# Nanobody design against an ArsC family regulator

This site on an ArsC family transcriptional regulator from Clostridiales bacterium asks a binder to cover exposed proline and aromatic rings while satisfying the polar and charged groups around them. Every structure and binding change here is a computational prediction, not an observation.

Target: MSIQLYFHKRNFDTQKAERYFKERRIPYQAMDLKKHRLGQKEVELFIRASSARDILDLEDIKVKSHPVAYTNNTQTIIDYVLENPRLLRTPIIRNGNRVMFGFDEKALESLTTQ

Starting nanobody: QVQLQESGGGLVQAGGSLRLSCAASGFAVSRHTNGWYRQAPGKEREFVAWIFPKGEIAYADSVKGRFTISRDNAKNTVYLQMNSLKPEDTAVYYCARLAQFYGGDEIYWGQGTQVTVSS

Predicted complex (target, then binder):
């Protein structure tokens, strides 16, 4: 089990995820996207768990006003995210090839029991 | 030094056409995401069109079929051809370019050009 928690800010759901892991003594690696540069294969993995547009934080006004909001081209979305990870909705919680977004206690239980 | 200068605005009758130009300096339009936004009095600036580096184009629903974005790489200029103009198209039109910085992107704006569509 190799849990990675990706974030670019410690929003409410990121704080809840960190608390969940600490309370249960689940080891995890904090992947601060201000320091950790994403690779093409990481973003592709996130997309496979959902969809290209669904990985974007389209509720955020800065993301809504970004050109990324107006394209359905997967590689264009990947290219923008690689240069600007703040476009991603976070937290992203990864265990190997399994990925989830946000905080959901039932989903986290499922992610961490394999 | 990046600069965007719009031109081609003016007064036009409903049903008429205008072509806006955005002369760019300090960057190559072919390598960047460029677009047009507009702002009517008392309203927020709104999206009109983007042209992406590899040629994909996106339009706001309100202008699809009437407006065409294009670029001329030799002149380093982005265009907005506006046909079948309506009074609700009246606004200041701004040329836009995405400036990409790791961890933060910003939109650079031109000075704007007034388009007024009379009934």
């Amino acid at each position: 089990m190799s849990i990675q928690l990706y974030f670019h800010k410690r929003n409410f759901d990121t704080q809840k995820a960190e608390r969940y892991f600490k309370e249960r003594r689940i080891p995890y690696q904090a992947m601060d996207l201000k320091k950790h540069r994403l690779g093409q294969k990481e973003v592709e993995l996130f997309i496979r768990a959902s969809s290209a547009r669904d990985i974007l934080d389209l509720e955020d006004i800065k993301v809504k006003s970004h050109p990324v909001a107006y394209t359905n081209n997967t590689q264009t979305i990947i290219d923008y995210v690689l240069e600007n990870p703040r476009l991603l909705r976070t937290p992203i919680i990864r265990n190997g090839n399994r990925v989830m977004f946000g905080f959901d206690e039932k989903a986290l239980e499922s992610l961490t029991t394999q | 030094q990046v600069q965007l200068q719009e031109s081609g605005g003016g007064l036009v009758q409903a049903g008429g056409s205008l072509r806006l130009s955005c002369a760019a300096s300090g960057f190559a339009v072919s390598r960047h995401t460029n677009g047009w936004y507009r702002q009517a009095p008392g309203k927020e600036r709104e999206f009109v069109a983007w042209i992406f580096p590899k040629g994909e184009i996106a339009y706001a629903d309100s202008v699809k079929g009437r407006f065409t974005i294009s670029r001329d790489n030799a002149k380093n200029t982005v265009y907005l051809q506006m046909n079948s103009l309506k009074p609700e198209d009246t606004a200041v039109y701004y040329c836009a370019r995405l400036a990409q910085f790791y961890g933060g992107d910003e939109i650079y704006w031109g000075q704007g050009t007034q388009v007024t569509v009379s009934s």

Numbering runs sequentially along each chain, not by an antibody scheme. Initially, binder F47, W50, F52, A58 and L98 cover a patch around target P67, Y70 and Y80, while CDR3 reaches target E83 through R86. Each round edits the working design, the best binder so far.

1. G103E replaces a CDR3 glycine whose backbone hydrogen-bonds to target E83 and R86. The variant is predicted to be a far weaker binder than the working design. No reliable pose emerges, though repulsion from target E83 is a possible cause.

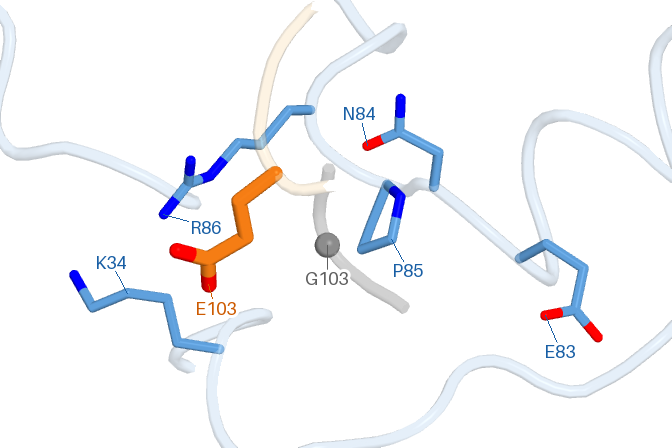
G103E laid onto the earlier pose near target E83 and R86, with the old residue gray, the new orange and the target blue. In every panel, a dashed line is a polar contact in that particular model; the discussion ignores those that don't recur across predictions.

2. G103F puts a ring on the same glycine. Predicted recognition of the target is better, and the edit is kept. F103 lies against target H8, L33, K34, P85 and R86, with a backbone bond to N84, probably covering surface that glycine leaves bare.

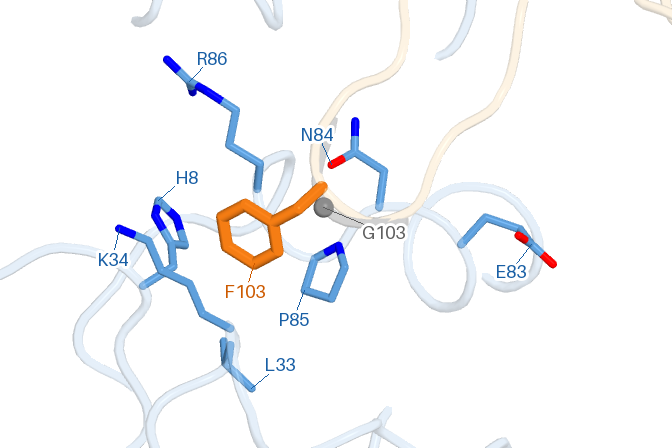
G103F among target H8, L33, K34, P85 and R86.

3. E56D shortens a CDR2 acid that hydrogen-bonds to target T71 and the N72 backbone. This edit weakens predicted binding. D56 bonds to target T71 and T76 but loses N72, so reach may matter.

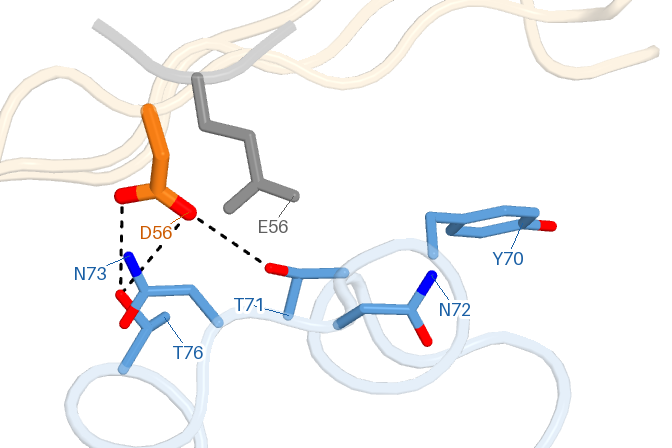
E56D beside target T71, N72 and T76.

4. E56Y replaces that acid, while L98F enlarges a CDR3 leucine resting on target H66, P67 and Y80. What the pair produces is weaker predicted binding. F98 keeps the leucine's partners, whereas Y56 meets target N73 without the acid's hydrogen bonds, a plausible cost.

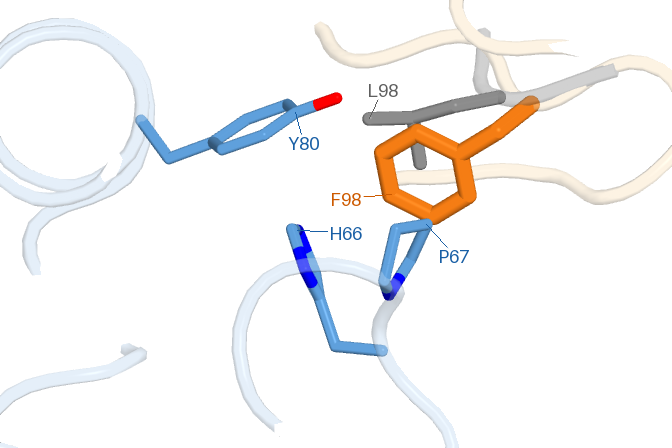
L98F against target H66, P67 and Y80.

5. L98F now comes alone, at the same patch. The variant is computed to bind about as well as the working design and is not kept. Binder Q100 gains a hydrogen bond to target H66 as binder D105 loses its own. This points to E56Y as the liability in round 4.

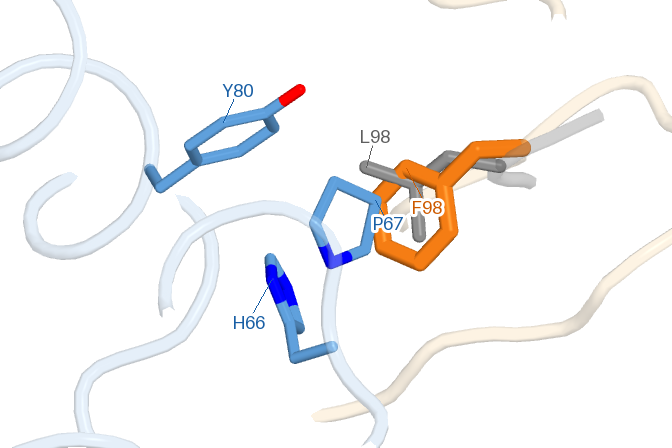
L98F with target H66, P67 and Y80.

6. F52W, A58I and L98Y enlarge residues covering the target's P67, Y70 and Y80 patch, and F103G removes the ring beside target P85. Modelled recognition is far poorer. No dependable pose results; crowding may compound the loss of F103.

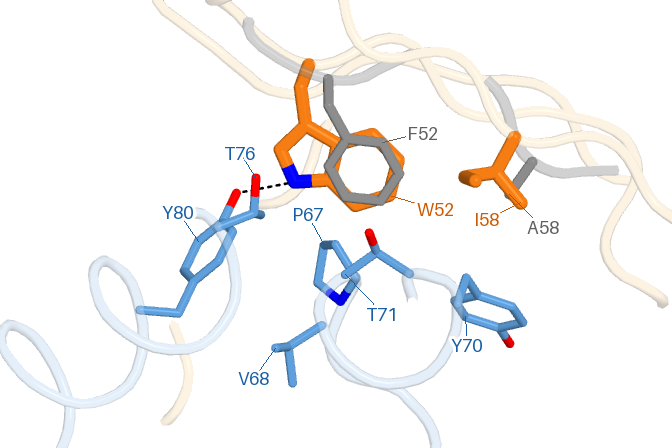
F52W and A58I near target P67, Y70 and Y80.

7. E56D returns near target T71 with Y102R, replacing a CDR3 tyrosine that touches target R37 and P85 and bonds to the L33 backbone. The pair leaves predicted binding about as it is and is set aside. R102 retains those contacts and seems to offset E56D, despite approaching the like charge of target R37.

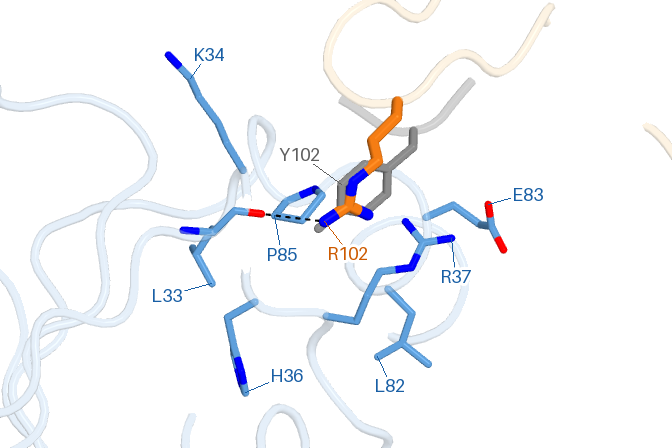
Y102R beside target L33, R37 and P85.

8. F52G strips a ring from target P67 and Y80, alongside A58T at target Y70, Y102R at R37, and I107T, whose isoleucine grazes S65. The result is far weaker predicted binding. Without a trustworthy pose, loss of the central ring is only the leading suspect.

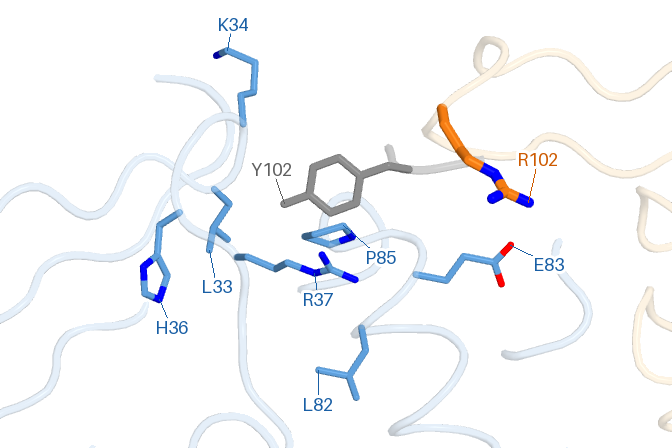
Y102R near target L33, K34 and R37.

9. K54R changes a CDR2 lysine with no lasting target contact. The variant is predicted to bind much like the working design and is not adopted. R54 touches target Q75 and forms a salt bridge with D79, perhaps too exposed to water to add much.

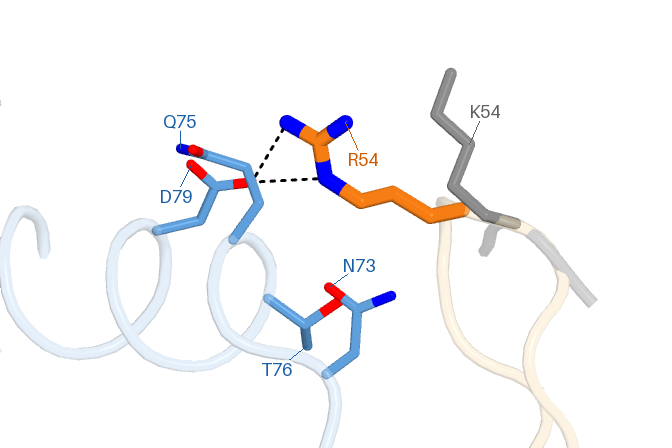
K54R beside target Q75 and D79.

10. P53R and E106Y alter residues without steady partners, joined by E56D at target T71 and L98V at H66, P67 and Y80. Predicted recognition is far poorer. R53 pairs with target E83, but V98 retains only P67, and binder F103 loses target L33. Thinner packing probably adds to the cost of E56D.

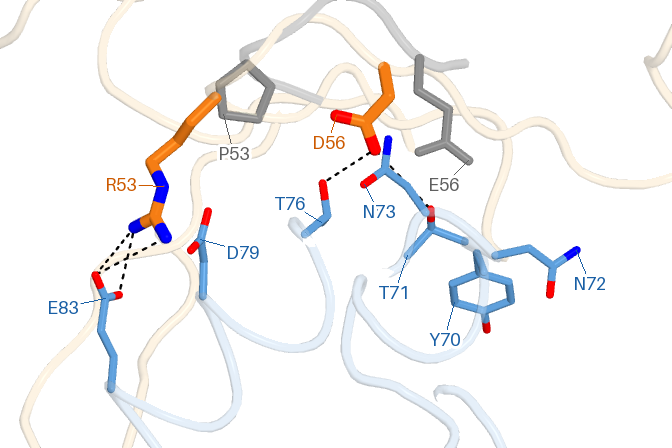
E56D and P53R with target T71, T76 and E83.

11. W50M replaces the CDR2 tryptophan on target P67 and Y70, and Y102I the tyrosine at target L33, R37 and P85. These edits greatly weaken modelled binding. The binder shifts, with M50 keeping only target Y70 and I102 moving to K62, H66 and R86. Either lost ring may help set the orientation.

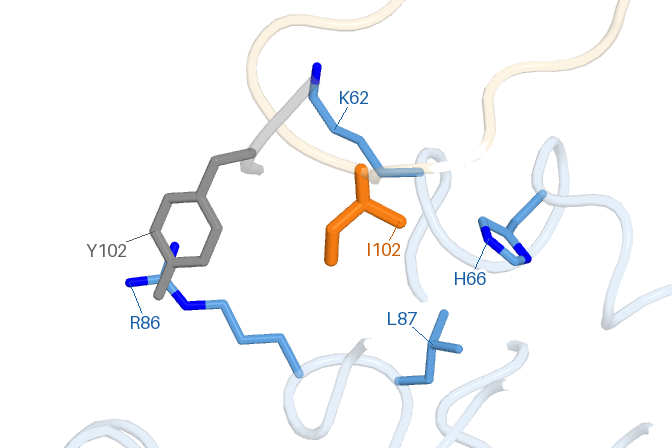
Y102I near target K62, H66 and R86, with the old binder laid onto the new pose.

12. A28L changes a CDR1 residue without steady contacts, together with E56D at target T71, L98V at H66, P67 and Y80, and Q100T at Y80. What they produce is weaker predicted binding. L28 remains unengaged, T100 moves to target E83, and V98 loses H66. E56D alone could explain the decline.

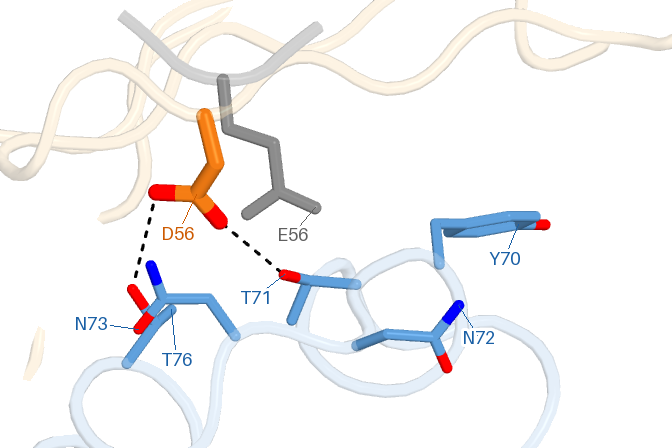
E56D near target T71, N73 and T76.

13. L98F at target H66 comes with Y102H at L33 and R37, F103G at the H8 and P85 surface, and I107V at the edge of S65. The variant is predicted to bind more weakly than the working design. H102 trades the target's L33 backbone for that of E83, and G103 only brushes E83 and R86. Reversing round 2 is the likeliest cost.

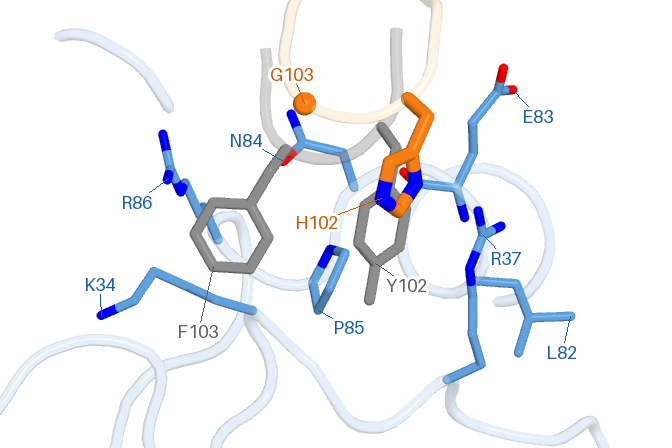
F103G and Y102H with target R37, E83, P85 and R86.

14. F52Y adds a hydroxyl to the ring on target P67, Y70, T71 and Y80, while Y102F removes one from the residue bonded to target L33. Predicted recognition is better, and both edits are kept. Y52 hydrogen-bonds to the target's P67 backbone, and F102 rests on K34, R37 and P85. The new bond may explain the gain, but neither edit is tested alone.

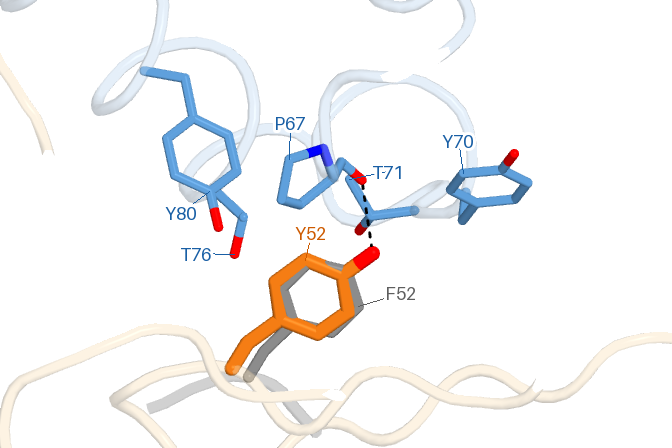
F52Y among target P67, T71, T76 and Y80.

15. Q100S and I107R replace CDR3 residues that skim the target, the first at Y80 and E83, the second at S65. The pair sharply weakens predicted binding. S100 bonds to target E83 and R107 to the S65 backbone, while binder D105 loses its bond to target H66. That loss is tolerated in round 5, so the contacts do not explain the drop.

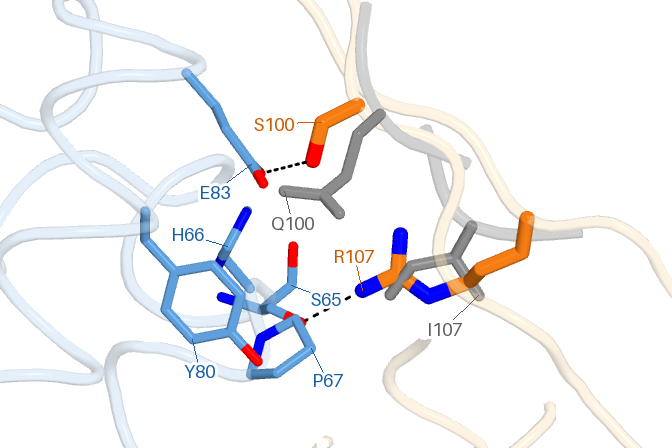
Q100S and I107R near target S65, Y80 and E83.

16. P53R replaces the unengaged CDR2 proline, and L98F revisits target H66, P67 and Y80. They produce essentially unaltered predicted binding and are not kept. Binder R53 and K54 form salt bridges with target E83 and D79 respectively, possibly balanced by binder D105 withdrawing from target H66.

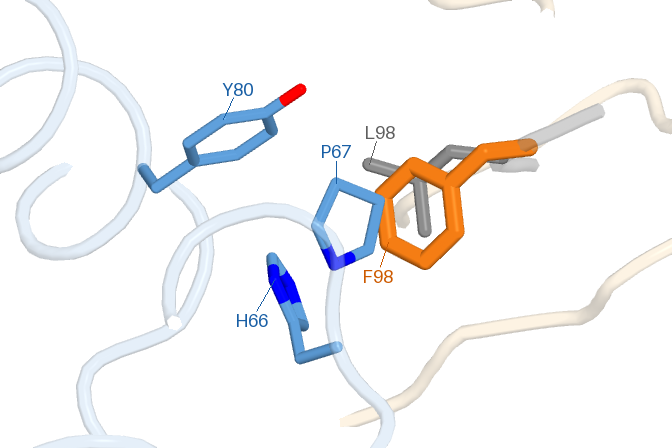
L98F beside target H66, P67 and Y80.

17. K54R changes the free lysine and L98F the leucine on target H66, P67 and Y80, while Q100S and F101Y alter residues grazing target E83. The variant is predicted to be a stronger binder than the working design, and all four edits are kept. R54 pairs with target D79, S100 bonds to E83, F98 holds the same patch, and Y101 stays marginal. K54R and L98F are each neutral on an earlier design, so the benefit may depend on the combination.

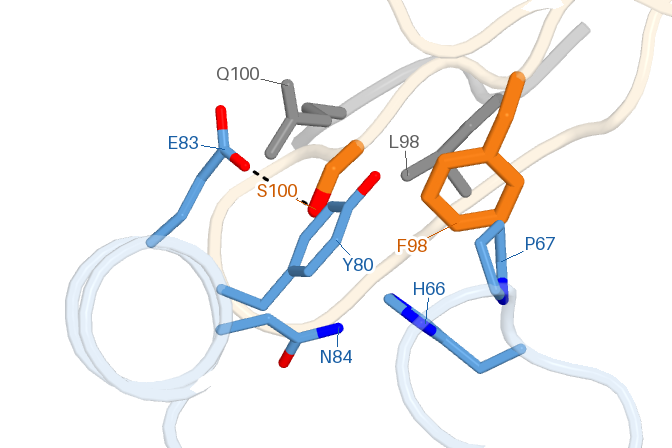
L98F and Q100S with target H66, Y80 and E83.

18. F98S removes the ring lying on target H66, P67 and Y80. Predicted recognition is far poorer. S98 reaches only target P67, suggesting that a small polar side chain leaves this patch underfilled.

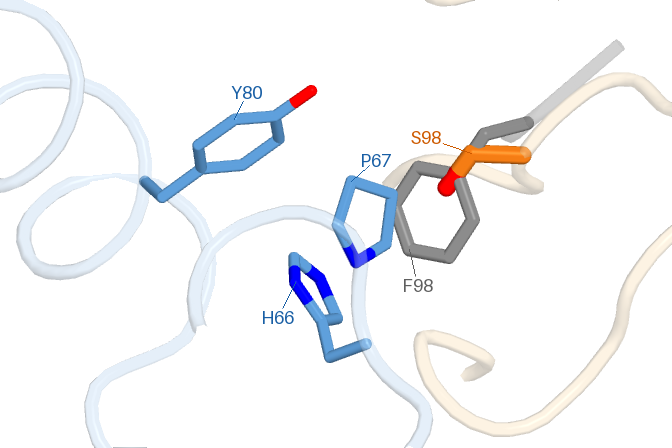
F98S against target H66, P67 and Y80.

The best design comes from round 17. It carries F52Y, K54R, L98F, Q100S, F101Y, Y102F and G103F, has a confidently modelled interface, and is predicted to bind far better than the start.

Final nanobody: QVQLQESGGGLVQAGGSLRLSCAASGFAVSRHTNGWYRQAPGKEREFVAWIYPRGEIAYADSVKGRFTISRDNAKNTVYLQMNSLKPEDTAVYYCARFASYFFGDEIYWGQGTQVTVSS

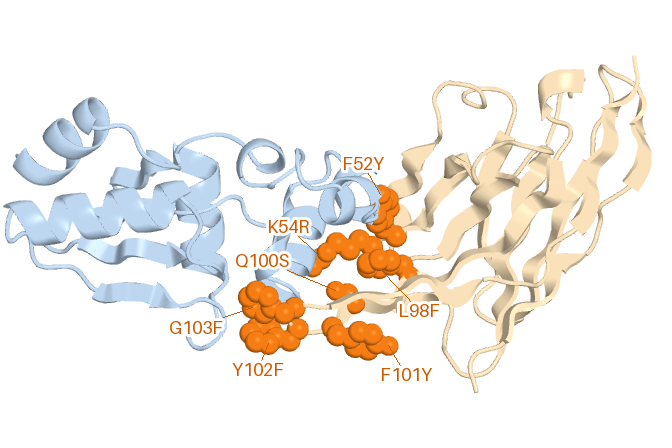
The final complex, with the target pale blue, the binder pale orange and side chains changed from the start as orange spheres.

The predictions favor broad nonpolar cover of the target's H66, P67, Y70 and Y80 patch, supplied by binder F47, W50, Y52, A58 and F98. Binder position 98 needs hydrophobic bulk, with leucine and phenylalanine about equal, and tyrosine at 52 offers a hydrogen bond as well as packing. Around target L33, K34 and P85, binder F103 is the only gain traced to a single edit. Its neighbor at 102 accepts tyrosine, phenylalanine and apparently arginine.

At the polar rim, the predictions favor glutamate at binder 56 over aspartate or tyrosine. Binder R54 and S100, facing target D79 and E83, bring a predicted gain only as part of a set, and an added salt bridge alone does little. The changes to avoid are glutamate or glycine at binder 103 and small side chains at 98 and, on the weaker evidence of combined edits, arginine at 107 and loss of the rings at 50 and 52.